# Variants of a minibinder against a bacterial sugar phosphotransferase

The target is a bacterial protein-N(Pi)-phosphohistidine–sugar phosphotransferase, or one domain of it.

Target sequence: MEIPARNILLDINVSDRDDLLHFISDQCKSFGYTDSAKGLYESFIQREAEYSTGLQEGFAIPHAKTDFVKSAQIVYVRLNHPIEWKTYDDKPVTDIFALMVPESGVGTVHLKMLSNLATALLEDDFKKKIRELNDSEKISEYITNEIGVNV

Starting sequence of the 75-residue minibinder: MKEEYEEIVKEIERIIEGMPEDEREILQELLDNVKAYPPEEAERPIRILLLYAELAVDANPKAIEAIKRLLRVVR

A model of the two together, with the target as the first chain:
């Protein structure tokens, strides 16, 4: 799975976490990833209610396992202004990796890409490098190179 | 606290050993990342392991519950 440049959403303004999740869900409908923005949004909220998906250092990884999404997708959002999100270090969030996968799941390749992303978010170098990039094509290429799986 | 942590880690390993090969390999790699940190520094890798386990196609409820218990011990 490759992360297309359209999944890289920069310079985004939202008021809070729920507004962000609505924004992502609307964009996913616009991109054809879901037929129901409302259903996808509710799936994100449902998962968030179990455990906050805020990490630390300004990152969050909201995710949903739902039949409202047609295939596994990763969407990266960078905000102009941080928003409040319950996180490990109590810092507000500026960078979001939204993950979504069908209830039936996906093949081993997609799961490996998700594992690679989870591992990359442990690395200070990955977090630093992604923030240094300001071009959606370059960010798309960098993320694909870091979490892609050769088939 | 430390003894409980290590007992839960061993429990997770036993559950992983009983899983299909593809899932076992990925989960063991992520668990090895957890084990590379002392418990007081392991919250982040535990959250990554939990994230993967919850999104896996063949989610294992026993593994998920054990990982959640491990997370509570370090918080």
């Amino acid at each position: 799975m490759e992360i297309p440049a359209r999944n890289i959403l920069l310079d985004i303004n939202v008021s809070d976490r729920d507004d962000l999740l609505h924004f992502i869900s609307d964009q996913c409908k616009s991109f054809g990833y879901t037929d129901s923005a409302k259903g996808l949004y509710e799936s994100f909220i449902q998962r968030e209610a179990e455990y906050s998906t805020g990490l630390q250092e300004g990152f969050a990884i909201p995710h949903a396992k739902t039949d409202f999404v047609k295939s596994a997708q990763i969407v990266y959002v960078r905000l102009n202004h941080p928003i409040e999100w319950k996180t490990y270090d109590d810092k507000p969030v500026t960078d979001i990796f939204a993950l979504m996968v069908p209830e039936s799941g996906v093949g081993t390749v997609h799961l490996k890409m998700l594992s690679n992303l989870a591992t990359a978010l442990l690395e200070d170098d990955f977090k630093k490098k992604i923030r240094e990039l300001n071009d959606s094509e370059k960010i798309s290429e960098y993320i694909t190179n870091e979490i892609g799986v050769n088939v | 606290m430390k003894e409980e942590y290590e007992e839960i880690v061993k429990e997770i390993e036993r559950i992983i050993e009983g899983m299909p090969e593809d899932e076992r390999e990925i989960l063991q790699e992520l668990l090895d990342n957890v084990k590379a940190y002392p418990p007081e520094e392991a919250e982040r890798p535990i959250r990554i392991l939990l994230l993967y386990a919850e999104l896996a196609v063949d989610a294992n409820p026993k593994a998920i519950e054990a990982i959640k218990r491990l997370l509570r011990v370090v918080r």

The site on the target combines hydrophobic residues (L55, I61, L99, V101, L111, L114, A118, L122) with polar and charged ones (R47, E50, Y51, H63, K65) and a loop from S104 to G107. The binder meets it mainly through its third helix. All structures and binding effects described here are computed, not measured. Each variant is compared with the reference, the best design up to that point.

## L to I at position 55

Where L becomes I at position 55, predicted affinity is preserved. Either side chain, on helix 3, rests against target H63 and L114, so this hydrophobic contact appears to tolerate different branching. The starting design remains the reference.

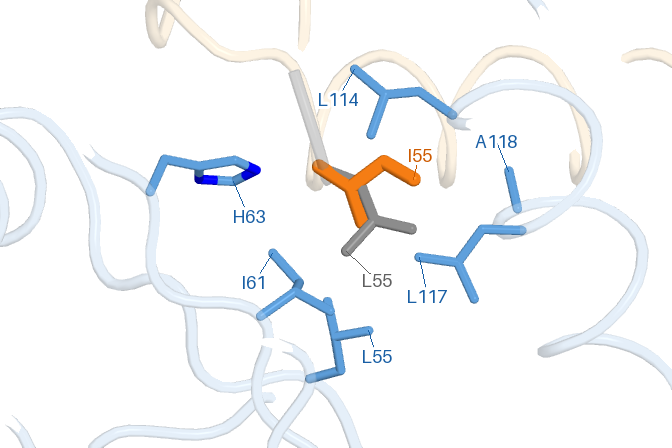
L to I at position 55, with the old side chain gray, the new one orange, and target residues including H63 and L114 blue. Only one of the repeated predictions is pictured each time, with dashes for its possible hydrogen bonds; only those that persist from model to model count as bonds in the text.

## I to V at position 48

The variant with I to V at position 48 and the reference are predicted to bind about equally. The shorter helix 3 side chain keeps target L122 but loses A118. The binder also shifts, and its R44 forms a salt bridge with target E123, which may compensate. The mutation is not kept.

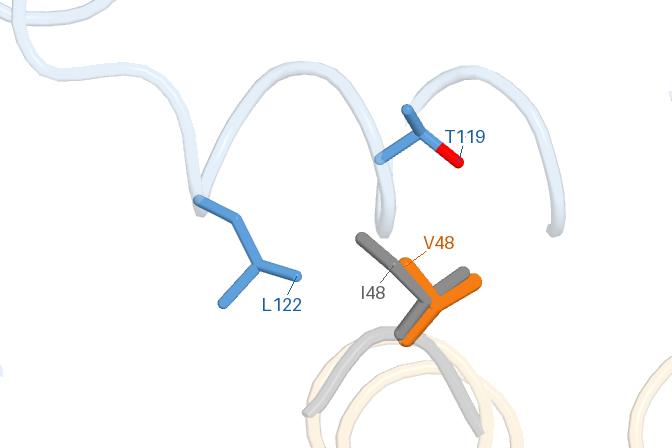
I to V at position 48, beside target T119 and L122.

## D to L at position 22 and V to W at position 57

The variant with D to L at position 22 and V to W at position 57 is little different from the reference in modelled binding. Both original residues only graze the target. In a shifted pose, binder L22 meets target G107 and L111, while W57 reaches from its loop to target H63, A64, K65, L99, V101 and L114. The contacts do not explain why this extra packing brings no gain. Neither mutation is kept.

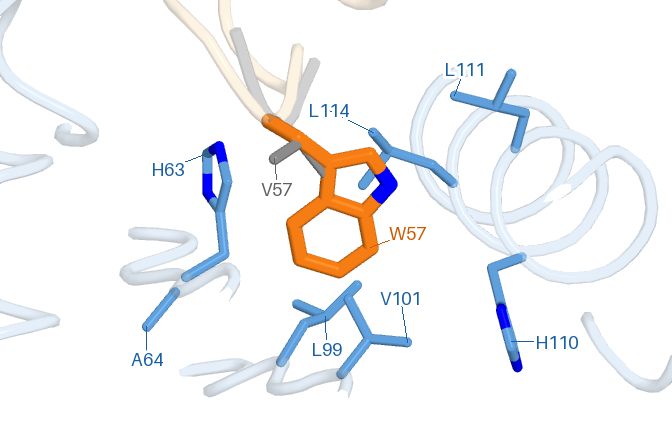
V to W at position 57, with target H63, L99, V101 and L114.

## Y to V at position 52 and V to E at position 57

With Y to V at position 52 and V to E at position 57, the design is predicted to be a far stronger binder. On helix 3, valine covers target L111 and S115 as tyrosine does, with less bulk. In the loop, E57 replaces glancing contacts with packing and a backbone-to-backbone hydrogen bond to target V106. Binder E54 also gains a backbone hydrogen bond to target K65.

The smaller residue may let the helix end and loop settle against the target, but neither mutation is tested alone, so the credit belongs to the pair. This variant becomes the reference.

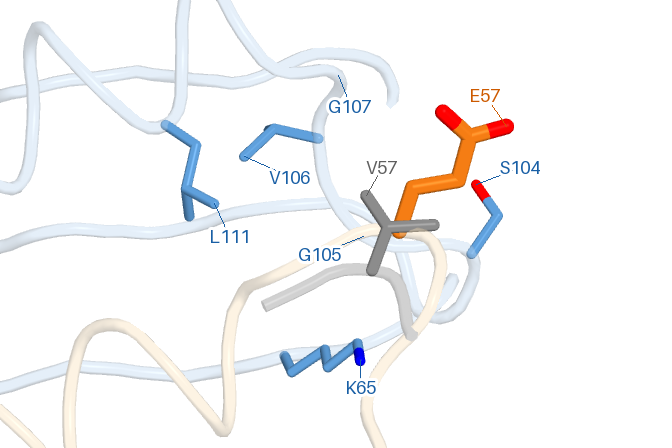
V to E at position 57, with target K65, L111 and the S104 to G107 loop.

## A to T at position 56

Per the model, binding moves downward after A to T at position 56. This loop residue keeps its backbone hydrogen bond to target K65 and its contact with L111. However, neighbouring binder L55 loses its backbone hydrogen bond to target V106, suggesting that the branched threonine disturbs a close fit. Alanine stays.

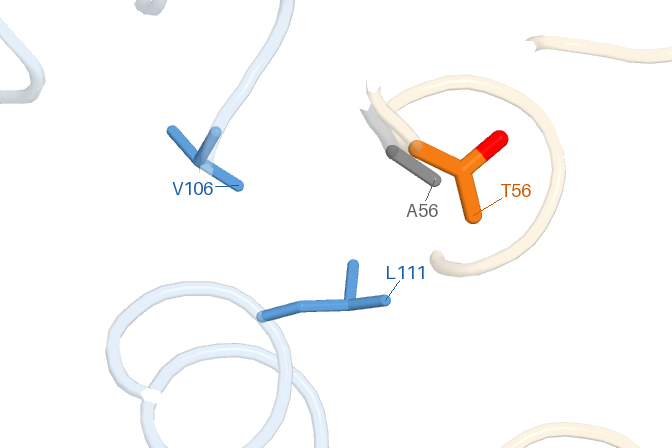
A to T at position 56, near target V106 and L111.

## L to T at position 51

Where L becomes T at position 51, computed affinity holds. Leucine on helix 3 touches target I61, H63 and L99, and threonine gives up L99. That extra reach appears dispensable, and the reference is unchanged.

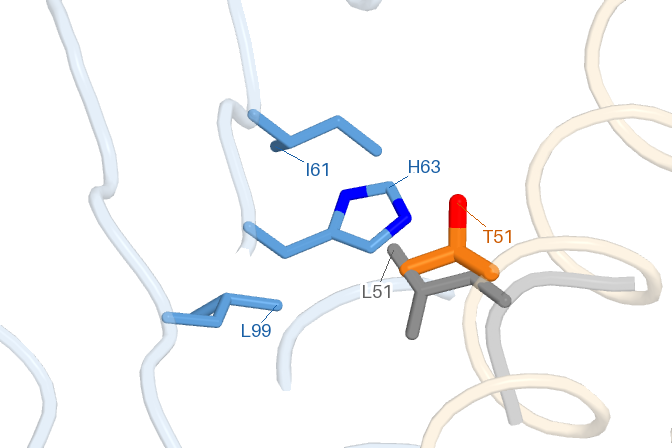
L to T at position 51, with target I61, H63 and L99.

## K to L at position 68

Set against the reference, the variant with K to L at position 68 is predicted to bind more weakly. Lysine on helix 4 forms a salt bridge with target E50, whereas leucine lies against target Y51. The hydrophobic contact apparently cannot replace the charge pair, and lysine is retained.

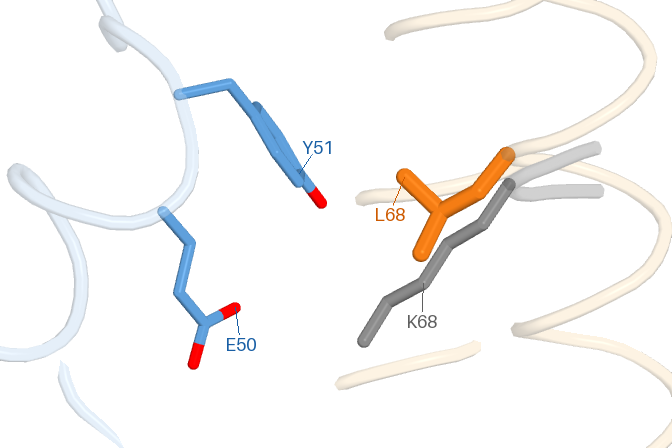
K to L at position 68, beside target E50 and Y51.

## R to A at position 44

The variant with R to A at position 44 is a stronger predicted binder than the reference. Arginine on helix 3 hydrogen-bonds to target Q56 and lies against Y88 and L122, while alanine only brushes L122. The lost contacts do not explain the gain. Possibly, ordering and desolvating a long charged side chain costs more than it returns here. The mutation is carried forward.

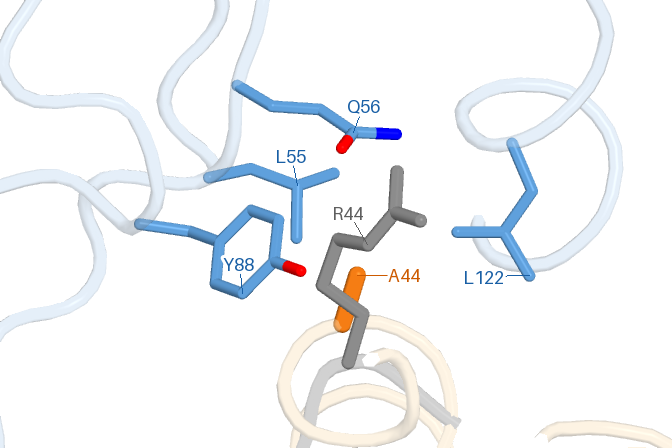
R to A at position 44, with target L55, Q56, Y88 and L122.

## R to K at position 72

With R to K at position 72, the design is expected to be an equally effective binder. Arginine on helix 4 hydrogen-bonds to target Y51, and lysine makes no lasting contact, so that bond seems to contribute little. The reference keeps arginine.

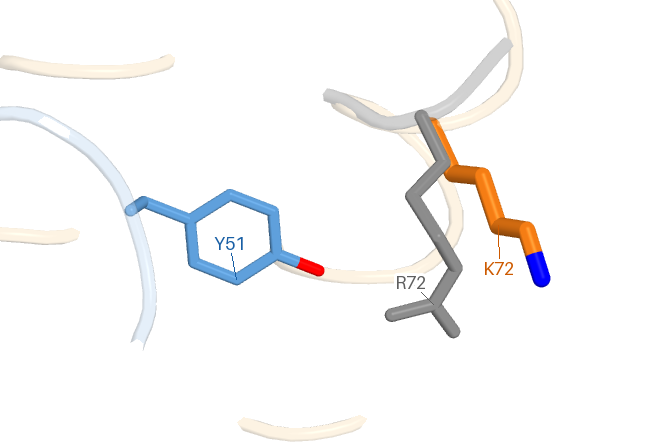
R to K at position 72, near target Y51.

## E to D at position 40

Modelled binding moves neither up nor down after E to D at position 40. Neither acidic residue engages the target consistently from this loop, and the mutation is set aside.

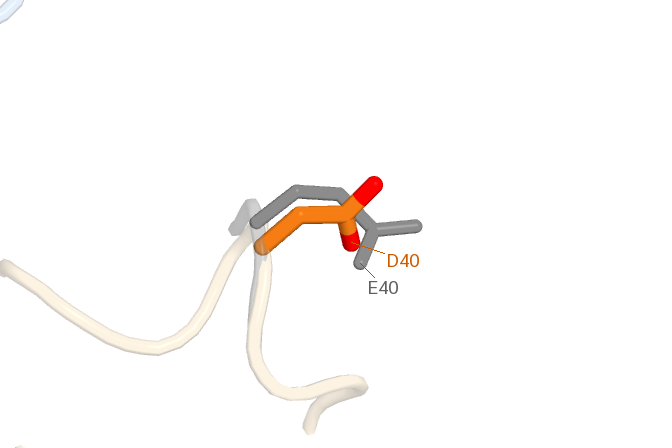
E to D at position 40, with no target residue near enough to draw.

## R to A at position 47

Where R becomes A at position 47, predicted affinity climbs. Arginine on helix 3 hydrogen-bonds to the backbone of target S52, whereas alanine sits against target Y88. Binder A44 also gains contact with target L55, and binder L55 with target H63. Removing the bulky charged group may allow the helix to seat more snugly. This variant becomes the reference.

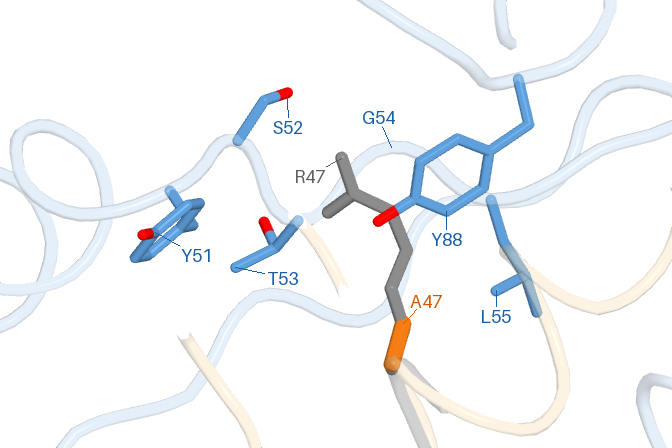
R to A at position 47, with target Y51 through L55 and Y88.

## E to D at position 54

The variant with E to D at position 54 and the reference bind about the same in the model. The shorter acid on helix 3 keeps the salt bridge to target R47 and the backbone hydrogen bond to K65. It loses a hydrogen bond to target H63 but also escapes the like charge of target E50, changes that may offset each other. Glutamate stays.

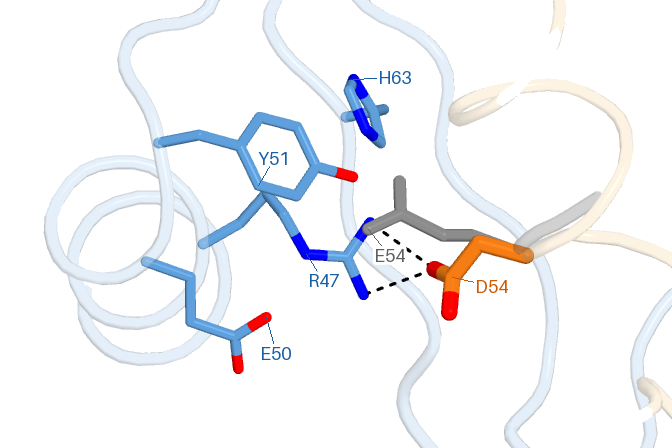
E to D at position 54, with target R47, E50, Y51 and H63.

## K to E at position 2 and I to L at position 12

The variant with K to E at position 2 and I to L at position 12 is much like the reference in predicted binding. Both positions lie on helix 1 and make no persistent target contact before or after. Neither mutation is kept.

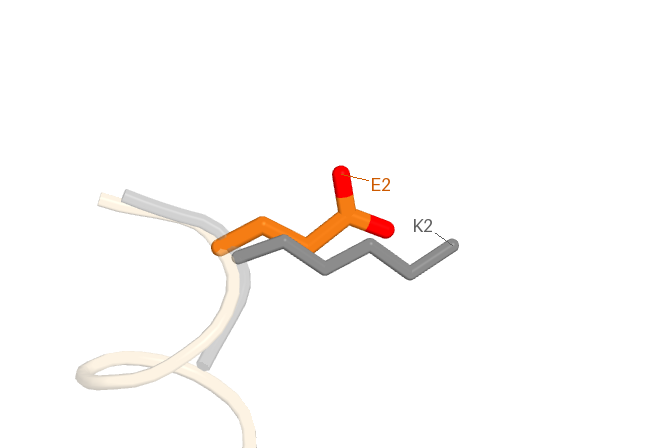
K to E at position 2, with no target residue within drawing range.

## L to A at position 51 and K to R at position 68

With L to A at position 51 and K to R at position 68, the design is computed to bind about equally well. Alanine loses target L99 and scarcely reaches I61 and H63. Arginine preserves lysine's salt bridge to target E50 and its contact with Y51, consistent with positive charge being what matters there. Opposing effects cannot be excluded, and the reference stands.

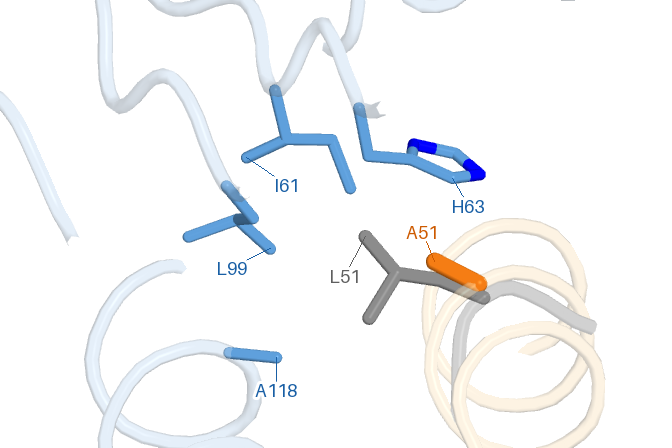
L to A at position 51, with target I61, H63, L99 and A118.

## E to W at position 29

Per the model, binding stays level after E to W at position 29. This helix 2 position trades a salt bridge with target K112 for packing against T119, apparently an even exchange. The mutation is not adopted.

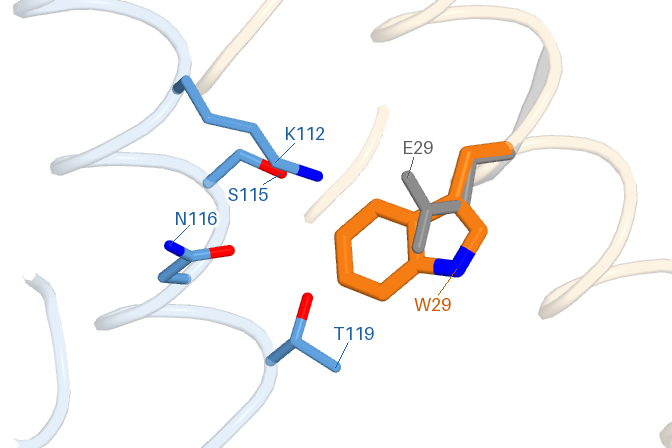
E to W at position 29, with target K112, S115, N116 and T119.

## A to M at position 47 and E to Y at position 57

Where A becomes M at position 47 and E becomes Y at position 57, predicted affinity drops. Methionine touches target T53 and L55 instead of Y88, and binder A44 loses target L55. Tyrosine keeps the backbone hydrogen bond to target V106 but no longer packs against it. Either larger side chain could be responsible, and neither is kept.

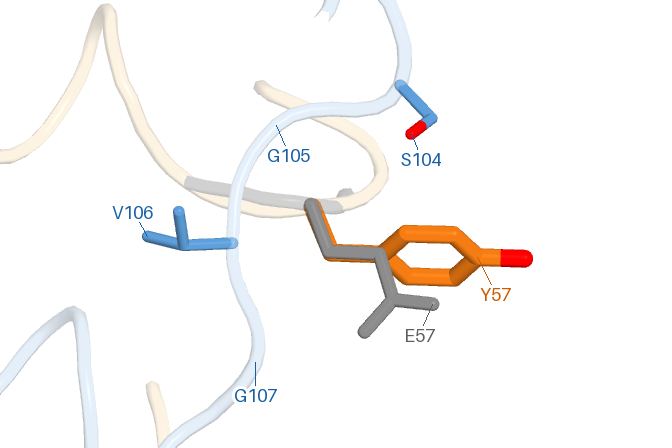
E to Y at position 57, beside target S104 through G107.

## A to S at position 44

The variant with A to S at position 44 and the reference are predicted to bind alike. Serine exchanges alanine's contact with target L55 for a hydrogen bond to Q56. Arginine also bonds to Q56, so its drawback is probably size or charge. Alanine stays.

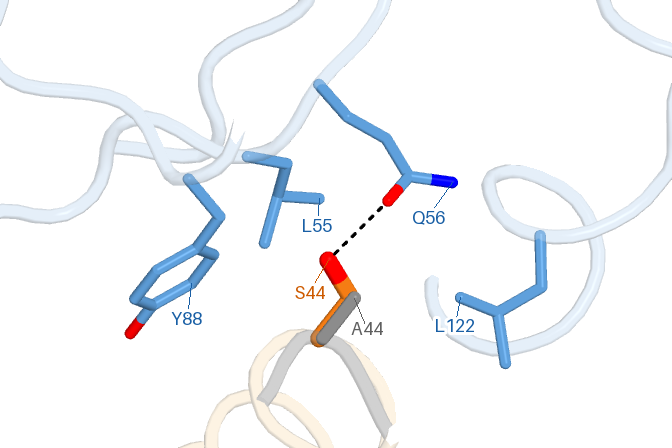
A to S at position 44, with target L55, Q56, Y88 and L122.

## The final design and what the target favors

The best design carries R to A at positions 44 and 47, Y to V at position 52 and V to E at position 57. It is predicted to bind far more strongly than the starting design, with a confidently modelled interface.

Final sequence: MKEEYEEIVKEIERIIEGMPEDEREILQELLDNVKAYPPEEAEAPIAILLLVAELAEDANPKAIEAIKRLLRVVR

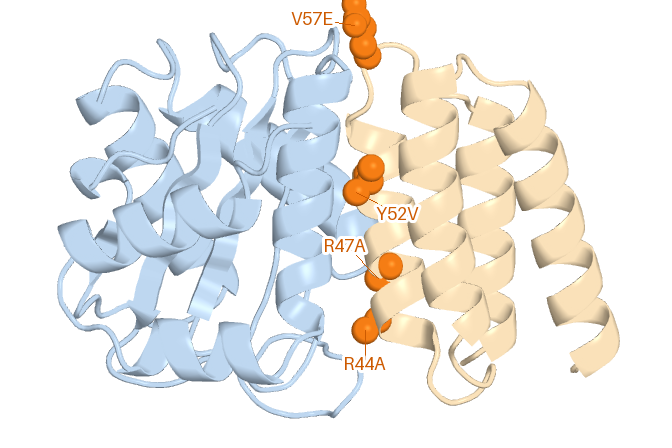
The final complex, with the target pale blue, the binder pale orange, and side chains that differ from the start as orange spheres.

The predictions favor a compact, largely hydrophobic face on helix 3. Binder I48, V52 and L55 cover the target helix from L111 to L122, with similar aliphatic residues tolerated at 48 and 55 and smaller ones at 51. Positions 44 and 47 do best with small side chains: alanine or serine at 44, and alanine at 47. V52 together with E57 is strongly favored, with binder residues 54 to 57 making backbone hydrogen bonds to target K65 and V106. The favored designs also pair an acid at 54 with target R47 and a positive residue at 68 with target E50.

The predictions disfavor arginine at 44 or 47, threonine at 56, leucine in place of the charge at 68, and methionine at 47 combined with tyrosine at 57. Adding large hydrophobic residues for extra contact brings no predicted gain in these variants.